# Tuning a minibinder against a scallop mitochondria-eating protein

The target was the C-terminal domain-containing mitochondria-eating protein of the scallop Mizuhopecten yessoensis, possibly just one domain of it. Its site was a largely helical surface with a nearby loop.

Target sequence: MRKMAKDKLTHKNPVSRDMTDPNQTQKLAAKYGELYENEWIDAMHKLYSEKGEREKIDLLSAILKFCYSECERIADSQLSQLELVCFCLQSSYKQQEKLPEGSEAIKRNLLDAQHGASNFTKMAVVDIAKASLVKEKHLKDKAMQILLFTESCIEICWSMVTRHPRIFLFWPDVSKEKKINFEMFQAYTRSGDTVEYGVWPAMLLYKDGPLLRKGTVQPVAR

Starting 86-residue binder: GSSDIVESFEESPKDGSSSGSVRIRLKSGDEEVELTLDPGSTNISKEDLEKAKEILVDAIRKTSDPEERKYLLILLLIVVQYLQRS

Backbone model:
Amino acid sequence: MRKMAKDKLTHKNPVSRDMTDPNQTQKLAAKYGELYENEWIDAMHKLYSEKGEREKIDLLSAILKFCYSECERIADSQLSQLELVCFCLQSSYKQQEKLPEGSEAIKRNLLDAQHGASNFTKMAVVDIAKASLVKEKHLKDKAMQILLFTESCIEICWSMVTRHPRIFLFWPDVSKEKKINFEMFQAYTRSGDTVEYGVWPAMLLYKDGPLLRKGTVQPVAR
Amino acid sequence: GSSDIVESFEESPKDGSSSGSVRIRLKSGDEEVELTLDPGSTNISKEDLEKAKEILVDAIRKTSDPEERKYLLILLLIVVQYLQRS
Repeated sequence: MRKMAKDKLTHKNPVSRDMTDPNQTQKLAAKYGELYENEWIDAMHKLYSEKGEREKIDLLSAILKFCYSECERIADSQLSQLELVCFCLQSSYKQQEKLPEGSEAIKRNLLDAQHGASNFTKMAVVDIAKASLVKEKHLKDKAMQILLFTESCIEICWSMVTRHPRIFLFWPDVSKEKKINFEMFQAYTRSGDTVEYGVWPAMLLYKDGPLLRKGTVQPVAR
Repeated sequence: GSSDIVESFEESPKDGSSSGSVRIRLKSGDEEVELTLDPGSTNISKEDLEKAKEILVDAIRKTSDPEERKYLLILLLIVVQYLQRS
């Protein structure tokens, strides 16, 4: 009985996997690809826009960007709260510019635990992020009309930000580079070599890291 | 350390949903708390979450096993996140 309880403790939840598992990274990249190939397309069909397709593309981009930023906020808040709890437990810790001895090990354990808990915290995070989204007047009504896309964005973004280093979404910045970087982006519906607007961000293993999935841009006509 | 018994189980999804439910059972002396966390769960008692938090914090303080500490931190993270939802 006790041996089995210890085995269950060490073999708990199969979703509590090593952060360096390449199969887990490939599965997340595949889910991100499906988000664009399936949920994004369904959302484009469900949305109505008198101004046309560009307005829908910009809205879906804004929703994904909000979900990523909100998941970052929630993850940062979670770490900050638990750092305080852990430091208060380890004696009369006082606020200092420099972390006390042993605090780097605690921080590393918290990062590992955040990743390990991510599938269990996911549904709470979806609820929190949806509550935050309804406070965004320009997003709230449309995001609720395309709930599958919105919730899928939150779930995938939560998986991205709970990895350390975090998976990074790289948005095209047309103000800085107008030439299409075909190593990072594919063309949407037109041919061309100059970016008119971004459609979908590229997925990187970490900031400035290797590409996991290409983004999409709309070239200038001609 | 504190004679706490910590159990967690993930039940498989039955209809292809993204995840099944998780049951967390904590015991400290005569106190026992059981939490069931599933998609759309709305019946999680705040009082039970607070009790679970106290038990987990105490267990984390008393353990000297790094792997047990990581597991207890995972459970604590889950409990704290559900408290924030409330």

The binder initially laid its second helix across target L82, A113, A117, F120 and A124, while its first helix met V85 and L89. All structures and binding effects here came from computation, not experiment.

## E11H/Y71F/L75F

E11H/Y71F/L75F likely favored complex formation and became the best design so far. The pose shifted, bringing H11 and F9 of the binder's first strand onto target F120. On the second helix, F71 kept the tyrosine's contact with target L9, and position 75 still had no steady partner. Covering F120 may have helped, but no single change could be credited.

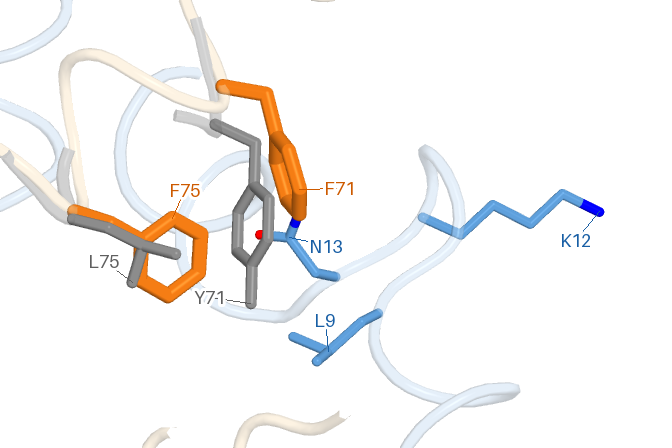
Y71F and L75F with target L9, K12 and N13, with old side chains gray, new ones orange and target residues blue. Each close-up shows one of several predicted models, with close polar atoms joined by dashes; the description keeps to bonds found in a majority of the models.

## E7K

Predicted binding under E7K was preserved, and the change was not kept. The first-strand glutamate had no steady contact, and lysine only grazed target A5 and L9.

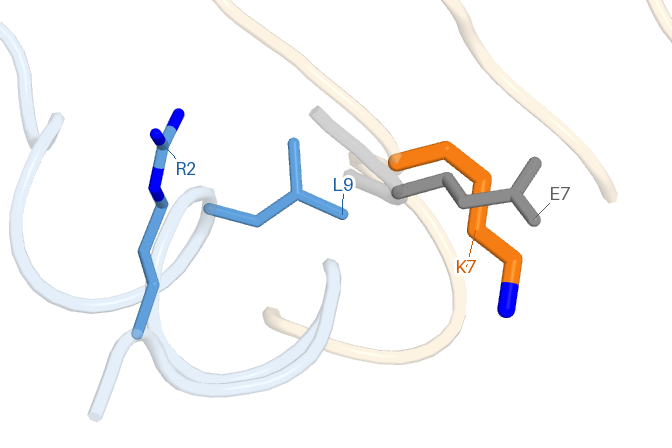
E7K with target R2 and L9.

## I78L

Modelled binding after I78L was far worse than that of the best design so far. This second-helix isoleucine had rested on target F120, whereas leucine gave no reliable pose. Both are hydrophobic and equal in size, so shape probably mattered.

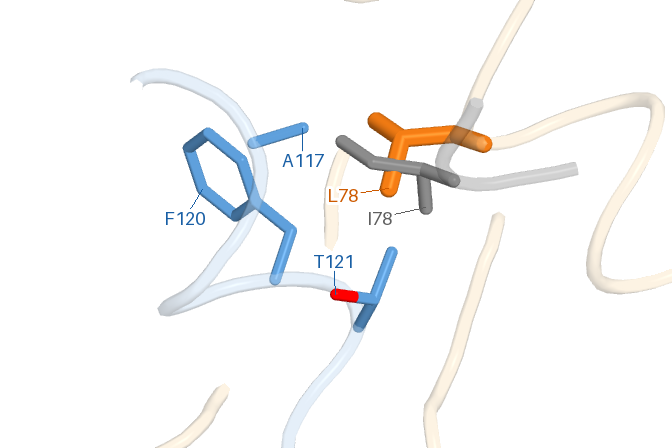
I78L with target A117, F120 and T121.

## F9Q/I74N/I78K

It would seem that F9Q/I74N/I78K left predicted affinity lower. The binder adopted a different pose. Positions 9 and 78 lost target F120, and position 74 went from packing against target A113 and A117 to brushing P22. Polar groups presumably suited this nonpolar patch poorly, though the three effects could not be separated.

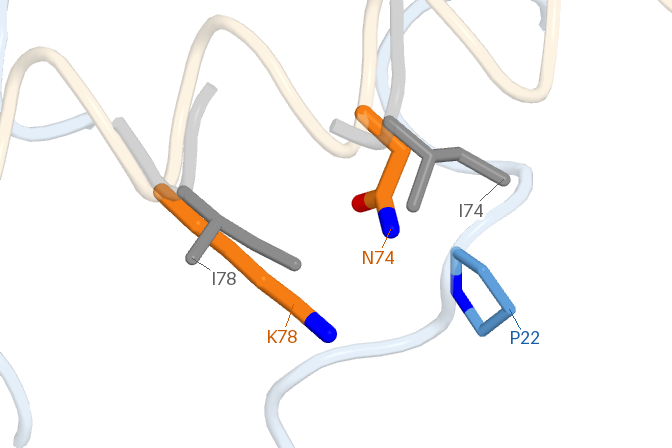
I74N and I78K with target P22, the old binder laid onto the new pose.

## F9H

F9H likely disfavored complex formation. Phenylalanine had packed against target F120, and with histidine no dependable pose emerged. A smaller, more polar ring was apparently a poor substitute.

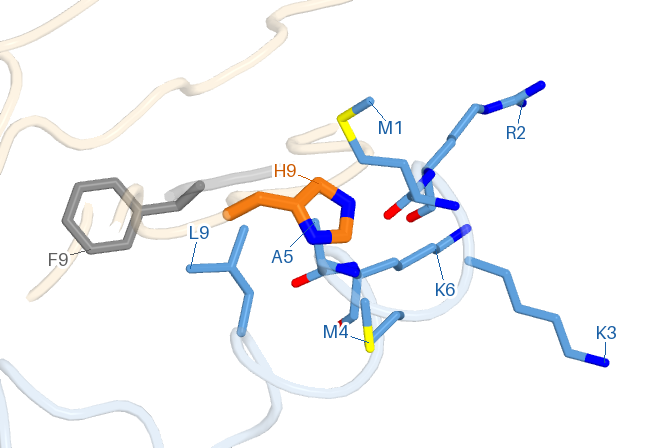
F9H laid onto the earlier design's pose, with target M1 through K6 and L9.

## I60R/E68K/F71M

Predicted binding under I60R/E68K/F71M was impaired. First-helix R60 gained only a glancing contact with target C86, and position 68 stayed uninvolved. M71 retained target L9, joined by binder F75, but binder V57 lost target V85. That loss may have contributed, but no individual change could be blamed.

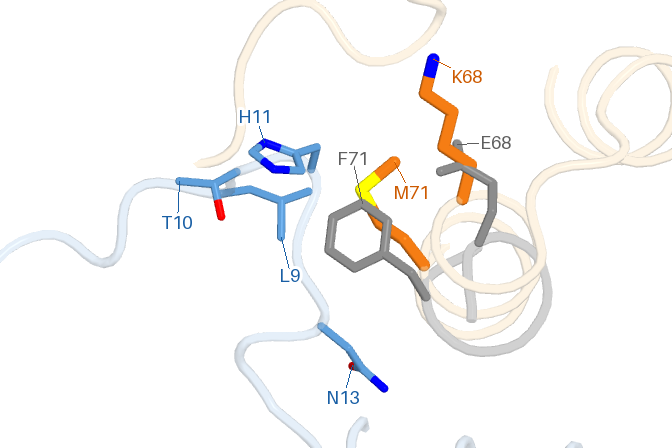
F71M and E68K with target L9, T10, H11 and N13.

## L77M

Modelled binding after L77M was better than that of the best design so far, and the change was carried forward. Midway along the second helix, leucine had contacted target Q78, L82, A113, Q114 and A117. Methionine traded A117 for L110 and added a backbone hydrogen bond to target Q78. Its flexible, unbranched chain may have settled more easily between the target helices.

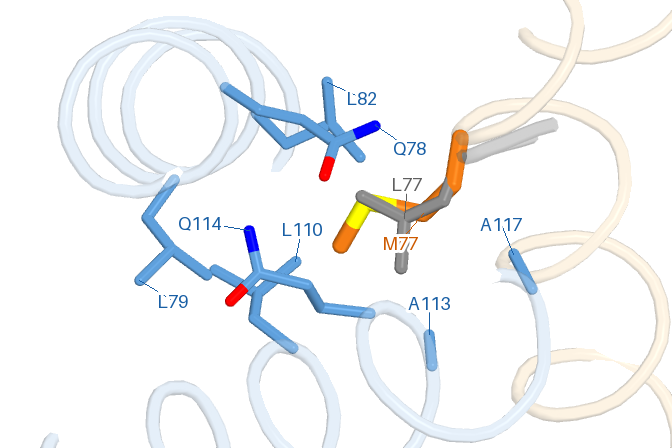
L77M with target Q78, L79, L82, L110, A113, Q114 and A117.

## Q81L

It would seem that Q81L left predicted affinity lower. One helical turn further on, the binder's glutamine had hydrogen-bonded to target Q78 and packed against T121 and V125. Leucine kept that packing and added target A124, apparently too little to repay the lost bond.

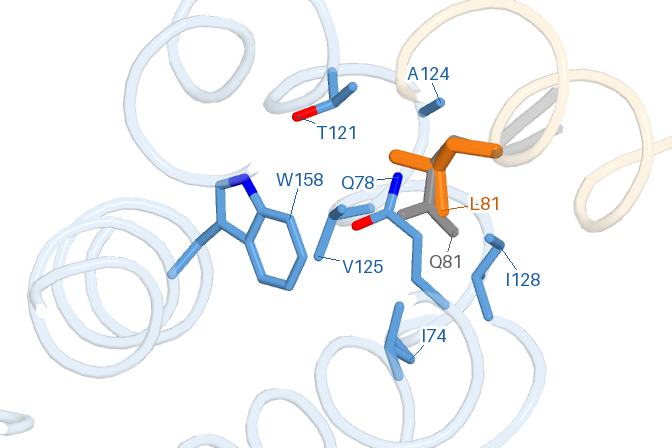
Q81L with target residues including Q78, T121, A124 and V125.

## I78Q

I78Q likely disfavored complex formation by a wide margin. With glutamine replacing the isoleucine against target F120, the binder had no reliable pose. Together with I78L, this suggested a need for isoleucine's particular nonpolar shape.

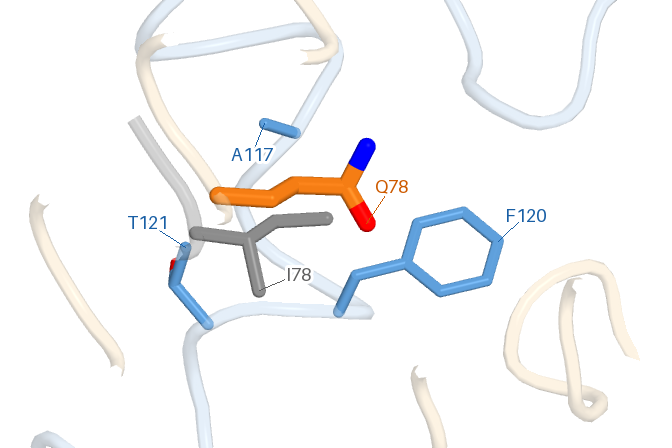
I78Q with target A117, F120 and T121.

## R85Q

Predicted binding under R85Q was impaired. At the second helix's end, arginine had formed a salt bridge with target D127 and lain against A124 and I128. Glutamine kept A124 and hydrogen-bonded to D127, but lost I128, while binder M77 lost its backbone bond. Arginine's charge and reach probably both counted.

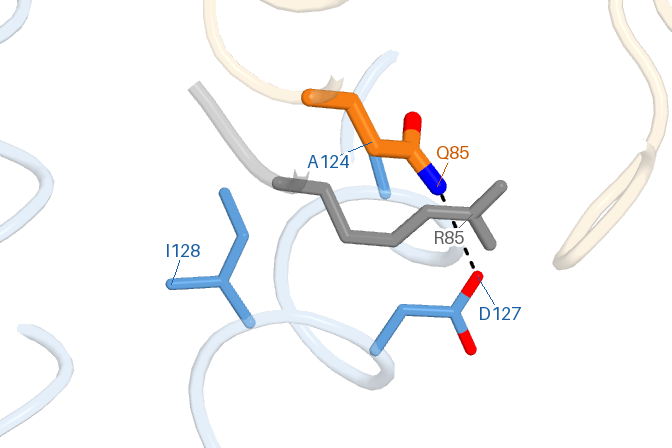
R85Q with target A124, D127 and I128.

## Q81I

Modelled binding after Q81I was better than that of the best design so far, so it was kept. Like leucine, isoleucine gave up the hydrogen bond to target Q78 and packed against T121, A124 and V125, but it also reached I128. Branching closer to the backbone may have given a fit good enough to offset the lost bond.

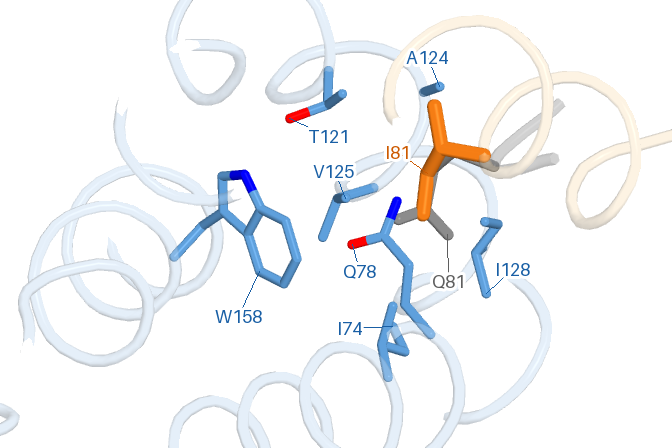
Q81I with target residues including Q78, T121, A124, V125 and I128.

## V57T

It would seem that V57T left predicted affinity higher, and it was carried forward. This first-helix position contacted target V85 before and after. Elsewhere, binder R61 traded target L89 for C88 and hydrogen-bonded to the V85 backbone, while binder R69 bonded to target N109. Threonine resembles valine in shape, so the benefit may have been indirect.

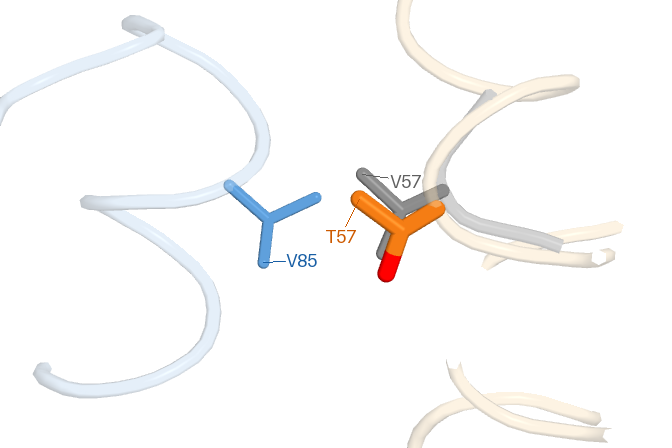
V57T with target V85.

## S19A/G20I/R69F

S19A/G20I/R69F likely favored complex formation, and all three were kept. In the binder's loop, A19 packed against target M123, which serine had only skimmed. On the second strand, I20 reached target N119 and F120, where glycine had no steady contact. Second-helix F69 exchanged the hydrogen bond to target N109 for packing against C86. Binder S18 also bonded to target E155, though binder I81 lost I128. Broader nonpolar coverage plausibly helped, with individual contributions unresolved.

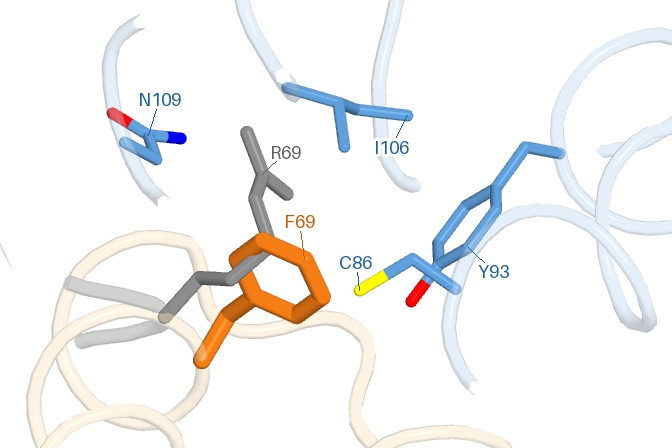
R69F with target C86, Y93, I106 and N109.

## H11F

Predicted binding under H11F was preserved, and the change was not kept. Phenylalanine retained histidine's contact with target F120 and added P14, but binder F9 lost target F120 and binder A19 lost M123. The gain and losses perhaps cancelled.

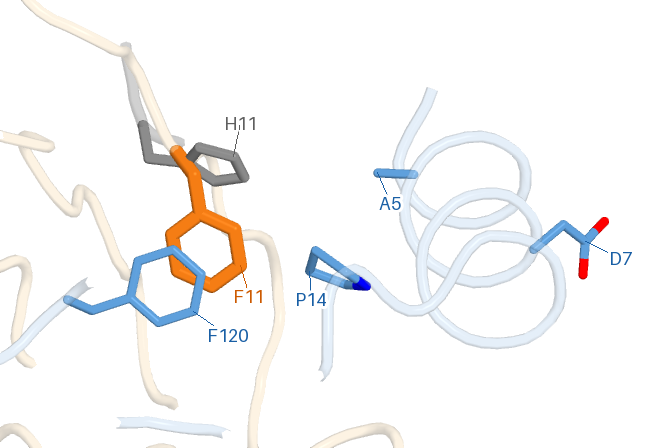
H11F with target A5, D7, P14 and F120.

## E10Q/A19Q/L73K

Modelled binding after E10Q/A19Q/L73K was far worse than that of the best design so far. The pose shifted. Position 10 lost a faint contact with target A5, and position 19 lost M123. Second-helix K73 kept target L110 but exchanged N109 and A113 for C86. The hydrogen bonds from binder S18 and R61 also disappeared, so the damage looked widespread.

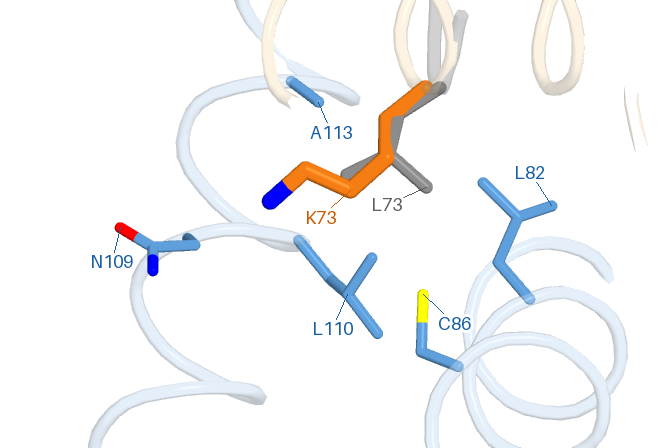
L73K with target L82, C86, N109, L110 and A113.

## L73K

It would seem that L73K alone left predicted affinity lower. Lysine again contacted target C86 and L110 in a shifted pose, while binder F69 lost C86 and binder A19 lost M123. A charge probably suited this mostly nonpolar spot poorly. The triple change had fared worse, suggesting an extra cost from E10Q, A19Q or both.

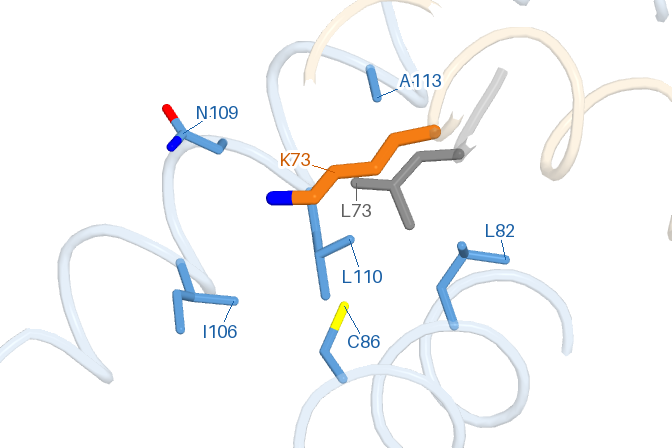
L73K with target L82, C86, I106, N109, L110 and A113.

## E7K in the updated binder

E7K likely disfavored complex formation this time. Glutamate still had no steady contact, whereas lysine touched target D7 and sat near the positive target K3. Binder H11 also lost target F120. Repulsion in this altered setting may explain why a previously neutral change now carried a cost.

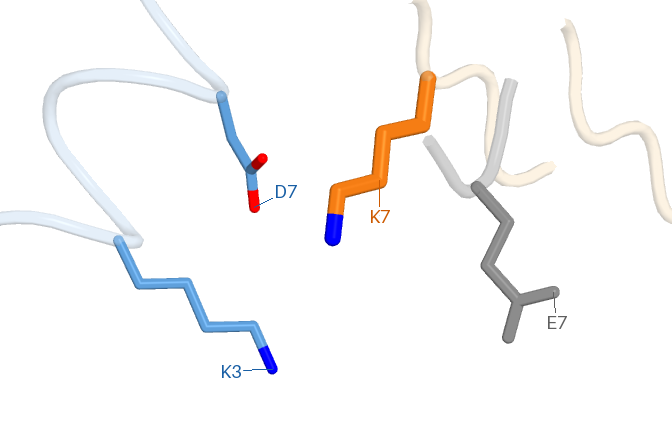
E7K with target K3 and D7, the old binder laid onto the new pose.

## What this target wants

The best design overall combined E11H/S19A/G20I/V57T/R69F/Y71F/L75F/L77M/Q81I. It had a confidently modelled interface and was predicted to bind far better than the start.

Final sequence: GSSDIVESFEHSPKDGSSAISVRIRLKSGDEEVELTLDPGSTNISKEDLEKAKEILTDAIRKTSDPEEFKFLLIFLMIVVIYLQRS

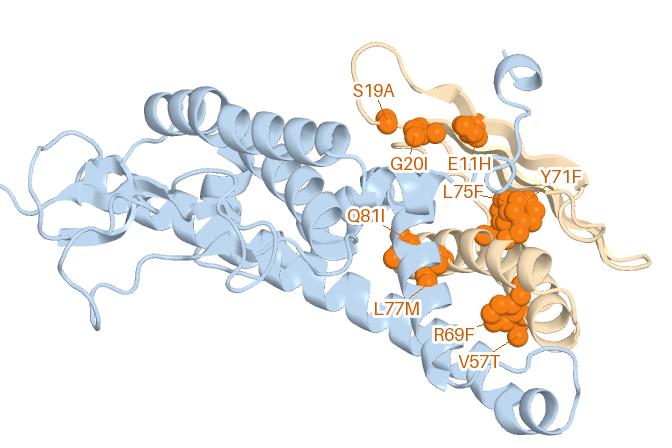
The final complex, with the target pale blue, the binder pale orange and side chains differing from the start as orange spheres.

The predictions favored a largely nonpolar second helix with closely fitted shapes. That meant leucine at binder position 73 against target L110 and A113, methionine at 77 against L82 and L110, isoleucine at 78 against F120, and isoleucine at 81 against T121 and V125. Binder I74 covered target A113 and A117, though it was never changed alone.

They also favored surrounding target F120 with binder F9, H11, I20 and V22, with phenylalanine equally acceptable at 11. Binder A19, I20 and F69 were supported only as a group. Among polar residues, they favored binder R85 beside target D127, and T57 at target V85, where binder R61 bonded to the backbone.

The predictions argued against polar replacements at binder positions 9, 73 and 78, removing the charge at 85, and placing a lysine near target K3. Hydrophobicity alone was not enough, since leucine fared worse than isoleucine at both 78 and 81.